# Mutating an antibody Fv against regulatory protein zeste

The target is regulatory protein zeste from Portunus trituberculatus, possibly a single domain of it: MITEVLVELVKEHFDVLNDKSTKFYALNKKAQAWQEIAGKFCDSTGHLKTPLQLHKIWENIKASRLATLKRPAAVGPLE

The starting Fv, with heavy (H:) and light (L:) chains each numbered sequentially, is: VH: EVQLQQSGPELVKPGASVKISCKTSGYTSTTYNMYWVKQSLGKSLEWIGGNIGDGIYTTYKQFFKGKATLTVDKSSSTAYMELRSLTSEDSAVYYCARTLNPKVFPPAFWGQGTSVTVSS VL: DIVMTQSQKFMSTSVGDRVSVTCKSSQNVENDLAWYQQKPGQSPKALIYSASTRYSGVPDHFTGSGSGTDFTLTISNVQSADLAEYFCQQLDDPPATFGGGTKLEIK

Predicted structure:
């Protein structure tokens, strides 16, 4: 339910969030995308989550799905 | 007027940890990048790492992974760097630096520096 | 890591002269290059970003130029207050490495 809302919001921003670039420009674009996701998440669910909290939740979702399904693109400290 | 105020000098023994703070005062904006820089006496500036997008992403120079931990508390406009397992090689002045304009990528504002001295 | 090289560690000049501080990157960093001034006992002060754009309040006798791998900070009509060390920094790709610095001496 709340997880499903987050997954759909990430899909809407996937081109930015899945960019493999390590450049500072790409990192700043990703950070901006999380700000937008946080605003939309609050509007849709009424739950206040920070961009950082939602990013952490998403990283946990990816780790669980990676363990089950293998691959999407790996992320490091830059992701 | 924008100012970055760092915590005061540290004189510590080898093996200890220190946590340096960097507080931004003055005009505020929505998204902040904070970078940390080391300068040993008489030497060049060395980029340690940075918090991107108020800490959503954190990047480190490889050498400083495991040595430094960079965090941000947006509610207090304060960034932190913790240095662990200190040795004499960690004795330096440490700077925080940031931009308050997301269109201006390099840091425009620098803290006053925090001296860390590791002595036996 | 991208290596930033300032080949001249020291430069000597006189008040009123023109000097050029050079900086080379080990790979193309586009225009993602900043210049800093550091006076003894002080924090670095930002001068130039995007290779050629001055920060607000920076005197217009500081001029940045170059792109890609070769960059220059030009100081025209050098003043005694320009006695400092000058650093370049690339901000294209982490880690955001600095050049080794160039100390400008006034004689």
């Amino acid at each position: 339910m709340i997880t499903e809302v987050l997954v759909e919001l990430v899909k809407e921003h996937f081109d930015v969030l899945n960019d493999k670039s390590t450049k500072f420009y790409a990192l700043n674009k990703k950070a901006q995308a999380w700000q937008e996701i946080a605003g939309k998440f609050c509007d849709s669910t009424g739950h206040l989550k920070t961009p950082l909290q939602l990013h952490k939740i998403w990283e946990n979702i990816k780790a669980s799905r990676l363990a089950t399904l293998k691959r999407p693109a790996a992320v490091g400290p830059l992701e | 007027e924008v100012q970055l105020q760092q915590s005061g000098p540290e004189l510590v023994k080898p093996g200890a940890s220190v946590k340096i703070s960097c507080k931004t005062s003055g005009y505020t904006s929505t998204t902040y990048n904070m970078y940390w820089v080391k300068q040993s006496l008489g030497k060049s500036l060395e980029w340690i790492g940075g918090n991107i997008g108020d800490g959503i992403y954190t990047t480190y120079k490889q050498f400083f992974k495991g040595k430094a931990t960079l965090t941000v508390d947006k509610s207090s406009s304060t960034a932190y760097m913790e240095l662990r397992s200190l040795t004499s090689e960690d004795s330096a002045v440490y700077y925080c630096a940031r931009t308050l304009n997301p269109k201006v990528f390099p840091p425009a504002f620098w803290g006053q520096g925090t001296s860390v001295t590791v002595s036996s | 890591d991208i290596v930033m090289t300032q080949s001249q560690k020291f430069m000597s000049t006189s008040v009123g002269d023109r000097v050029s501080v050079t900086c080379k990157s080990s790979q193309n960093v586009e225009n993602d290059l900043a210049w800093y001034q550091q006076k003894p006992g002080q924090s670095p002060k930002a001068l130039i970003y995007s290779a050629s754009t001055r920060y607000s309040g920076v005197p217009d006798h500081f001029t940045g130029s170059g792109s890609g791998t070769d960059f220059t900070l030009t100081i025209s009509n050098v003043q005694s207050a320009d006695l400092a060390e000058y650093f370049c920094q690339q901000l294209d790709d982490p880690p955001a490495t600095f050049g080794g610095g160039t100390k400008l001496e006034i004689k």

All structures here are predicted, and every change in binding is calculated from them rather than measured.

## Step 1: H:Ile56 to Gln and H:Tyr57 to Asn

With H:Ile56 changed to Gln and H:Tyr57 to Asn, predicted affinity falls sharply. The original CDR-H2 pair covers a helical patch of the target including Leu27, Ala31, Trp34, Pro51, Leu52 and His55, and the tyrosine hydrogen-bonds to Trp34. Neither replacement can be placed reliably. Polar amides are probably poor partners for so much nonpolar surface.

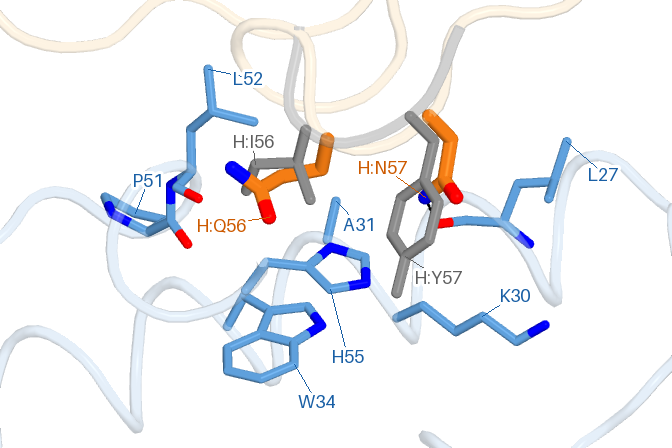
H:Ile56 to Gln and H:Tyr57 to Asn, with old side chains gray, new ones orange and target residues, including Ala31, Trp34 and His55, blue. Each close-up shows one of several predicted models, with close polar atoms joined by dashes; only those that persist from model to model count as bonds in the text.

## Step 2: H:Ile56 to Ala and L:Pro94 to Ala

Mutating both H:Ile56 and L:Pro94 to Ala leaves predicted affinity about level, so the starting design remains the incumbent. H:Ala56 keeps target Ala31 and Pro51 and adds Gln35, but gives up Trp34, Leu52 and His55, while H:Tyr57 also loses Trp34. In CDR-L3, L:Ala94 gains a backbone hydrogen bond to target Thr22. That bond and new CDR-H3 contacts may offset the losses.

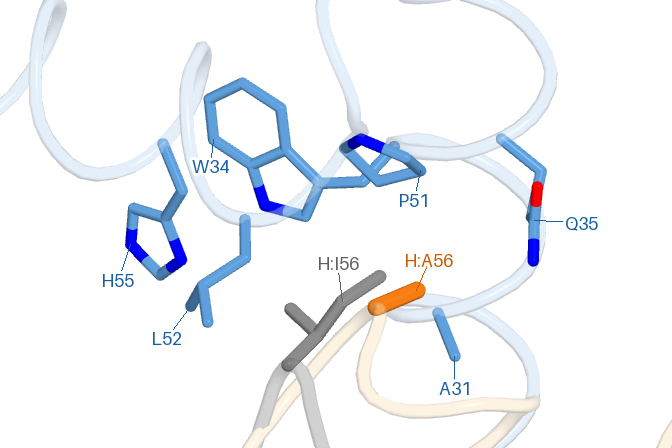
H:Ile56 to Ala, beside target Ala31, Trp34, Gln35 and Pro51.

## Step 3: H:Tyr57 to Trp

H:Tyr57 to Trp is disfavored by the calculation. The larger ring still lies against target Leu27, Lys30 and Ala31, but no longer meets Trp34 or His55, and the hydrogen bond to Trp34 disappears. Being aromatic is apparently not enough here: tyrosine's shape and terminal hydroxyl seem to suit the site better.

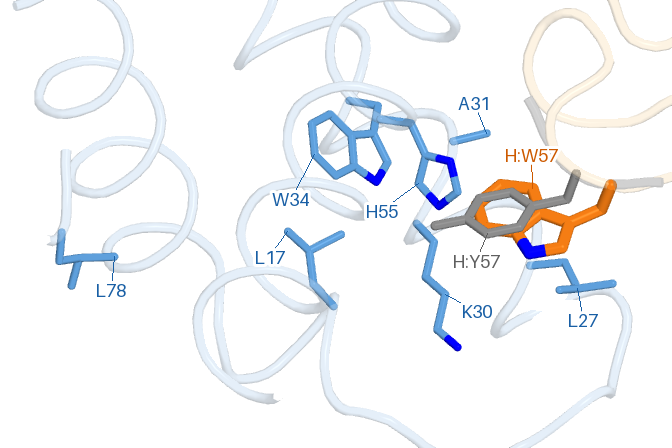
H:Tyr57 to Trp, among target Leu27, Lys30, Ala31, Trp34 and His55.

## Step 4: L:Pro94 to Trp

Changing L:Pro94 to Trp lowers predicted affinity. Proline rests against target Lys23 and Phe24. Tryptophan keeps Phe24, drops Lys23 and adds a backbone hydrogen bond to Thr22, while H:Tyr57 loses target His55. The bulky ring may shift how the Fv sits, at a cost the new bond does not repay.

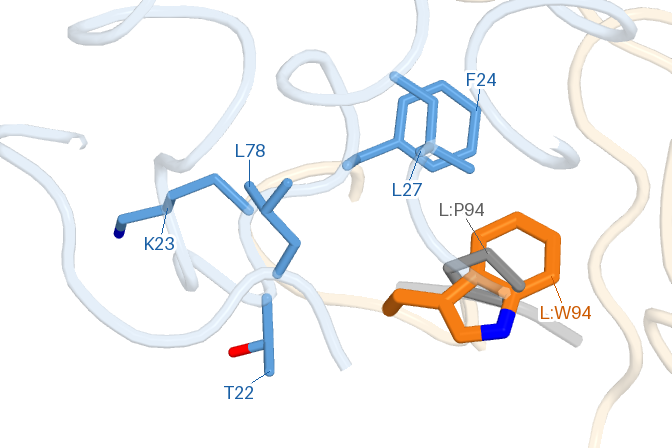
L:Pro94 to Trp, near target Thr22, Lys23 and Phe24.

## Step 5: L:Leu91 to Trp and L:Pro94 to Val

Together, L:Leu91 to Trp and L:Pro94 to Val are favored by the calculation, and this design becomes the incumbent. Leucine only grazed target Phe24, whereas tryptophan settles against it. Valine also touches Phe24 and makes a backbone hydrogen bond to Thr22; unlike proline, it has a backbone NH to offer.

Elsewhere, the H:Pro102 backbone bonds to target Asn28 and H:Phe105 meets Tyr25, although CDR-H2 loses some contact with Leu27 and Asn28. Fuller burial of Phe24 is a plausible reason for the gain, but this step cannot divide the credit between the mutations.

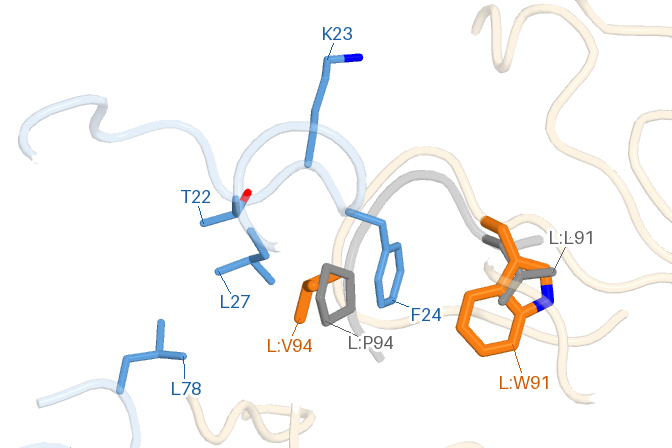
L:Leu91 to Trp and L:Pro94 to Val, with target Thr22, Lys23 and Phe24.

## Step 6: H:Pro107 to Ala

H:Pro107 to Ala makes little difference to the calculation and is not kept. Neither residue holds a lasting contact with the target from this CDR-H3 position. Proline can matter indirectly by stiffening a loop, but there is no sign of such a role here.

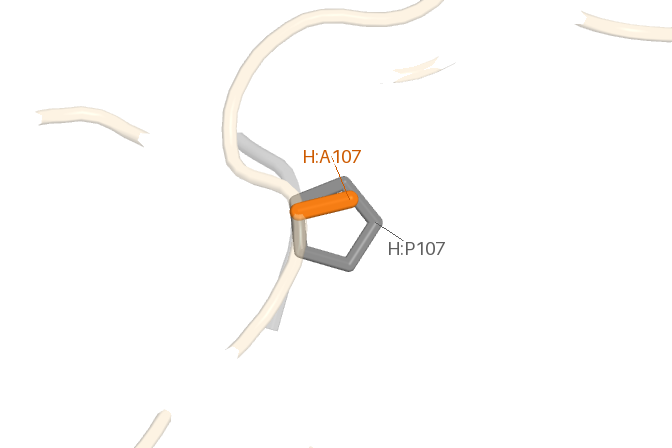
H:Pro107 to Ala, with no target residue near enough to show.

## Step 7: L:Val94 to Thr

After L:Val94 to Thr, predicted affinity holds steady, and valine stays. Threonine has nearly the same branched shape and preserves both the contact with target Phe24 and the backbone bond to Thr22. It trades packing against Thr22 for another hydrogen bond to that residue's backbone. Such a bond may yield little because the hydroxyl must give up water to make it.

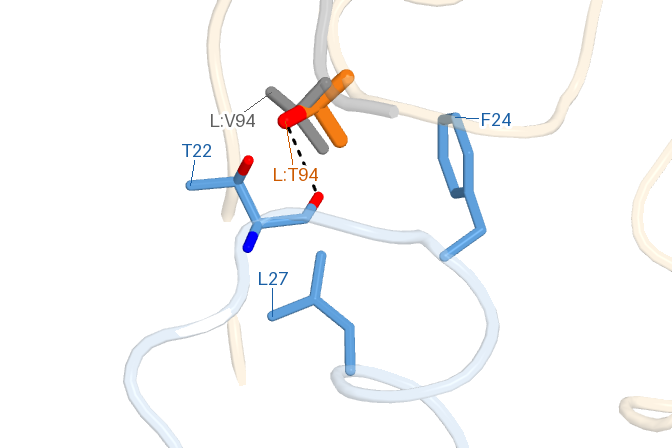
L:Val94 to Thr, beside target Thr22, Phe24 and Leu27.

## Step 8: H:Phe105 to Tyr and L:Val94 to Pro

Combining H:Phe105 to Tyr with the reversion of L:Val94 to Pro is about neutral in the calculation, and neither is retained. Tyrosine covers target Phe24, Tyr25 and Asn28 just as phenylalanine does. Proline gives up the Thr22 backbone bond and regains Lys23. This hints that L:Trp91 matters more than L:Val94 in step 5, though the accompanying tyrosine could mask a loss.

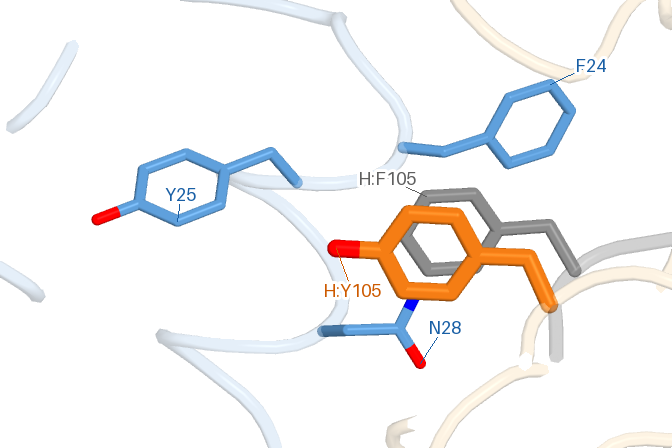
H:Phe105 to Tyr, with target Phe24, Tyr25 and Asn28.

## Step 9: H:Thr31 to Ile and H:Tyr57 to Arg

The pairing of H:Thr31 to Ile and H:Tyr57 to Arg is strongly disfavored by the calculation. In CDR-H1, isoleucine cannot reproduce threonine's hydrogen bond to target Gln35. Arginine loses Ala31, Trp34 and His55 on the target and brings its positive charge close to Lys30. Lost bonds, lost packing and repulsion could all contribute.

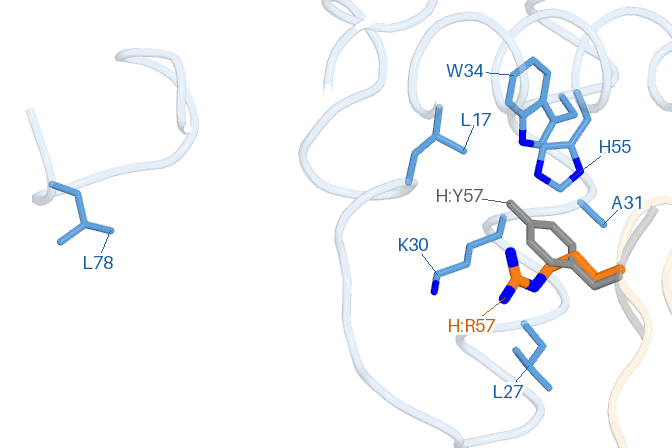
H:Tyr57 to Arg, among target Leu27, Lys30, Trp34 and His55.

## Step 10: L:Asp92 to Tyr

L:Asp92 to Tyr scarcely moves predicted affinity, so aspartate remains. The salt bridge to target Lys23 gives way to packing between the ring and the lysine, and the backbone hydrogen bond to Phe24 survives. Lysine has a long hydrocarbon stem beneath its charge, which may let it accept either partner.

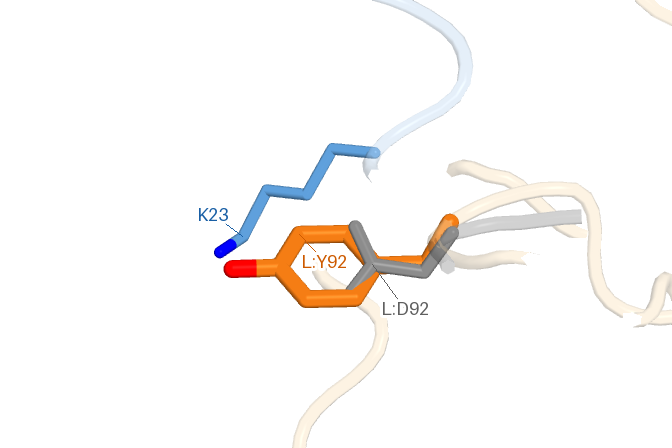
L:Asp92 to Tyr, next to target Lys23.

## Step 11: H:Gly53 to Ser

The calculation is largely indifferent to H:Gly53 to Ser, and the incumbent stands. This CDR-H2 glycine only skims target Ala31, and serine adds an equally faint brush with Gln35. The bond from the H:Pro102 backbone to target Asn28 is lost without evident penalty. There seems to be room for a small side chain, but little for it to grip.

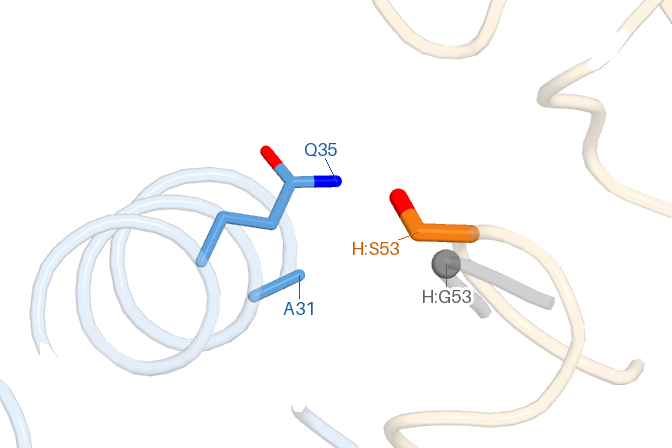
H:Gly53 to Ser, near target Ala31 and Gln35.

## Step 12: H:Thr31 to Tyr and H:Asn33 to Leu

When H:Thr31 goes to Tyr and H:Asn33 to Leu, predicted affinity falls. Tyrosine exchanges the hydrogen bond to target Gln35 for bonds to Asn28 and contact with Ala31, Gln32 and Gln35. Leucine, however, loses asparagine's bond to Asn28 and finds no stable partner. H:Ile56 and H:Tyr57 also lose interactions with target His55. These losses may outweigh the new contacts, though neither mutation is tested alone.

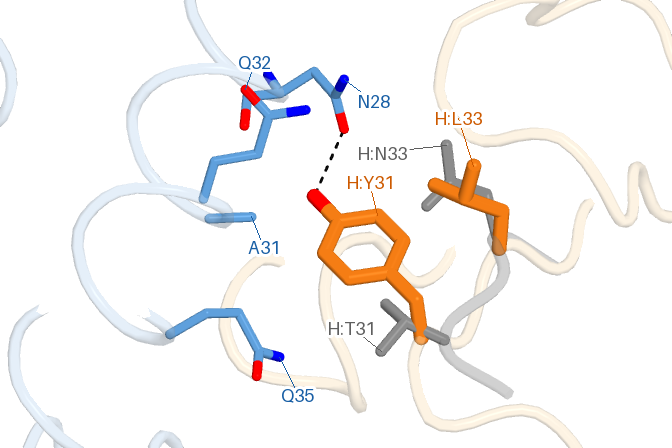
H:Thr31 to Tyr and H:Asn33 to Leu, with target Asn28, Ala31, Gln32 and Gln35.

## Step 13: L:Asp93 to Gln

With L:Asp93 to Gln, predicted affinity is essentially unchanged, and the mutation is dropped. Glutamine still hydrogen-bonds to target Thr22, but leans against Lys23 instead of bonding to its backbone. L:Glu30 meanwhile forms a salt bridge with that lysine. A negative charge at L:93 therefore looks dispensable.

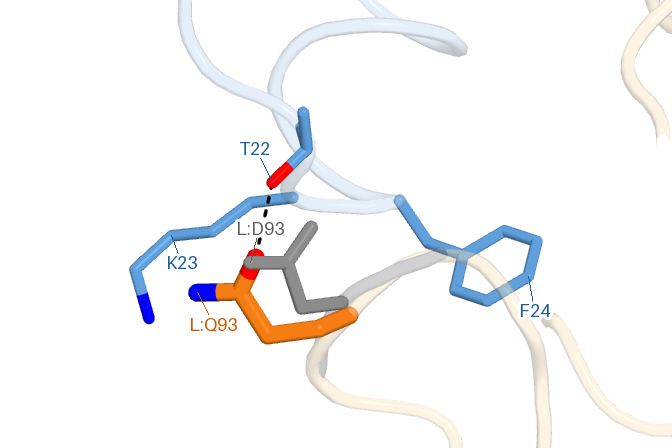
L:Asp93 to Gln, beside target Thr22, Lys23 and Phe24.

## Step 14: L:Val94 to Tyr

L:Val94 to Tyr is disfavored by the calculation. Tyrosine retains the backbone bond to target Thr22 and the contacts with Thr22 and Phe24, and it also reaches Lys23 and Leu27. The contacts do not explain the decline. Taken with tryptophan in step 4, it suggests that large aromatic rings fit this position poorly.

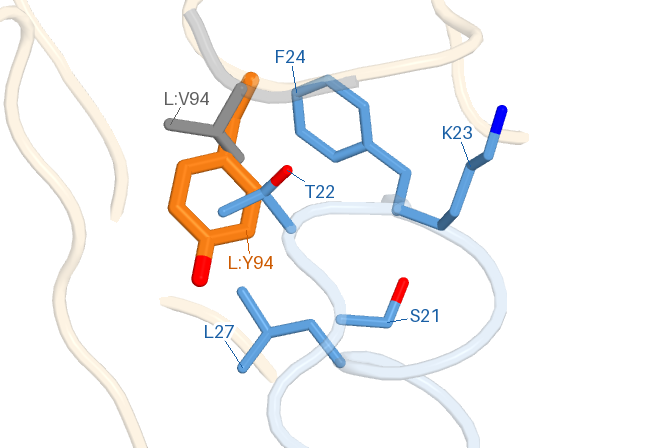
L:Val94 to Tyr, among target Thr22, Lys23, Phe24 and Leu27.

## Step 15: H:Pro102 to Leu

On changing H:Pro102 to Leu, predicted affinity rises, and the mutation joins L:Trp91 and L:Val94 in the incumbent. Proline offered only a backbone hydrogen bond to target Asn28. Leucine keeps it, adds one to Gln32 and lays its side chain against Ala31 and Gln32. H:Tyr35 also gains contact with target Phe24. A freer backbone and a longer nonpolar side chain probably help CDR-H3 follow the target helix.

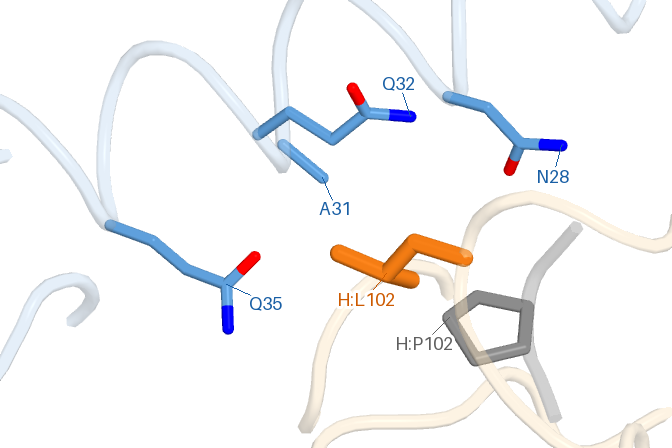
H:Pro102 to Leu, with target Asn28, Ala31, Gln32 and Gln35.

## Step 16: L:Asp92 to Tyr alongside H:Leu102

Made in the new incumbent, L:Asp92 to Tyr again leaves predicted affinity about where it was and is not adopted. The salt bridge to target Lys23 goes, while packing against that lysine and the backbone bond to Phe24 persist. The same result in both backgrounds suggests that this salt bridge is replaceable.

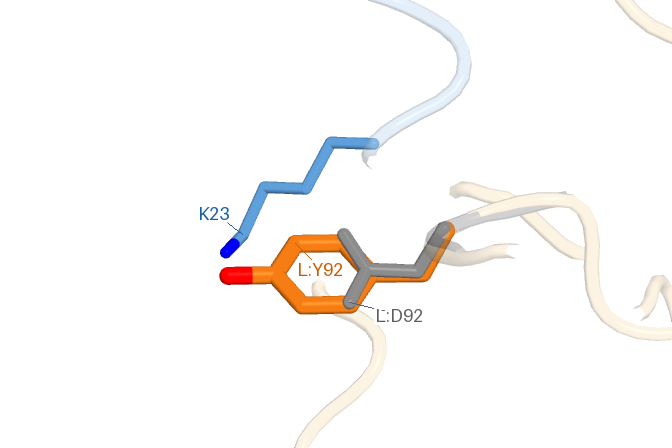
L:Asp92 to Tyr, shown with target Lys23.

## Step 17: H:Ile52 to Trp and H:Asp54 to Tyr

Introducing H:Ile52 to Trp with H:Asp54 to Tyr makes predicted affinity fall steeply. Isoleucine lightly brushes target Leu27, Asn28 and Ala31, whereas tryptophan presses against Phe24, Leu27 and Asn28 and hydrogen-bonds to Asn28. Position H:54 stays at the fringe of target Leu52. H:Tyr35 loses Phe24, so crowding is possible, but the contacts hardly account for so large a drop.

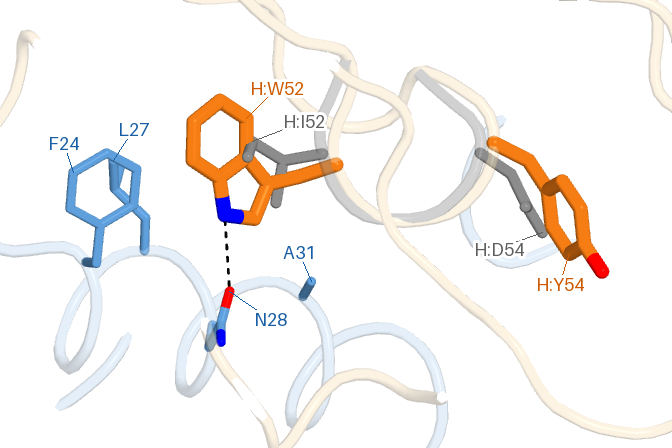
H:Ile52 to Trp and H:Asp54 to Tyr, with target Phe24, Leu27, Asn28 and Ala31.

## The resulting design

The best design carries L:Leu91 to Trp, L:Pro94 to Val and H:Pro102 to Leu. Its interface is modelled with confidence, and the calculation favors it over the start by a wide margin.

Its sequence is: VH: EVQLQQSGPELVKPGASVKISCKTSGYTSTTYNMYWVKQSLGKSLEWIGGNIGDGIYTTYKQFFKGKATLTVDKSSSTAYMELRSLTSEDSAVYYCARTLNLKVFPPAFWGQGTSVTVSS VL: DIVMTQSQKFMSTSVGDRVSVTCKSSQNVENDLAWYQQKPGQSPKALIYSASTRYSGVPDHFTGSGSGTDFTLTISNVQSADLAEYFCQQWDDVPATFGGGTKLEIK

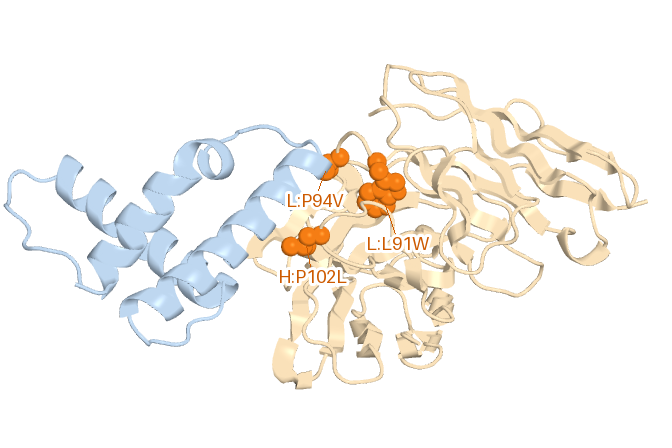
The whole complex, with the target pale blue, the binder pale orange and side chains that differ from the start as orange spheres.

## What this target wants from a binder

The predictions favor a largely aromatic enclosure for target Phe24, formed by H:Tyr35, framework H:Trp47, H:Phe105 and L:Trp91 together with L:Val94 and L:Ala96. Position L:94 does best with a compact residue such as valine or threonine, while tryptophan and tyrosine are disfavored. Nearby, L:92 bonds to Phe24 through its backbone and L:93 to target Thr22, and either can individually do without its negative charge.

Along the target helix, the calculation prefers leucine to proline at H:102, against Ala31 and Gln32. It also prefers tyrosine at H:57, bonded to Trp34, with nonpolar H:Ile56 beside it, although alanine there is tolerated in one pairing. Small polar residues at H:31 and H:33 supply hydrogen bonds to target Gln35 and Asn28, but are only tested in double mutants.

Every design that replaces H:Tyr57 has lower predicted affinity, including one that puts a positive charge beside target Lys30. Paired bulky rings at H:52 and H:54 are also best avoided, since touching more of the target does not by itself raise predicted affinity.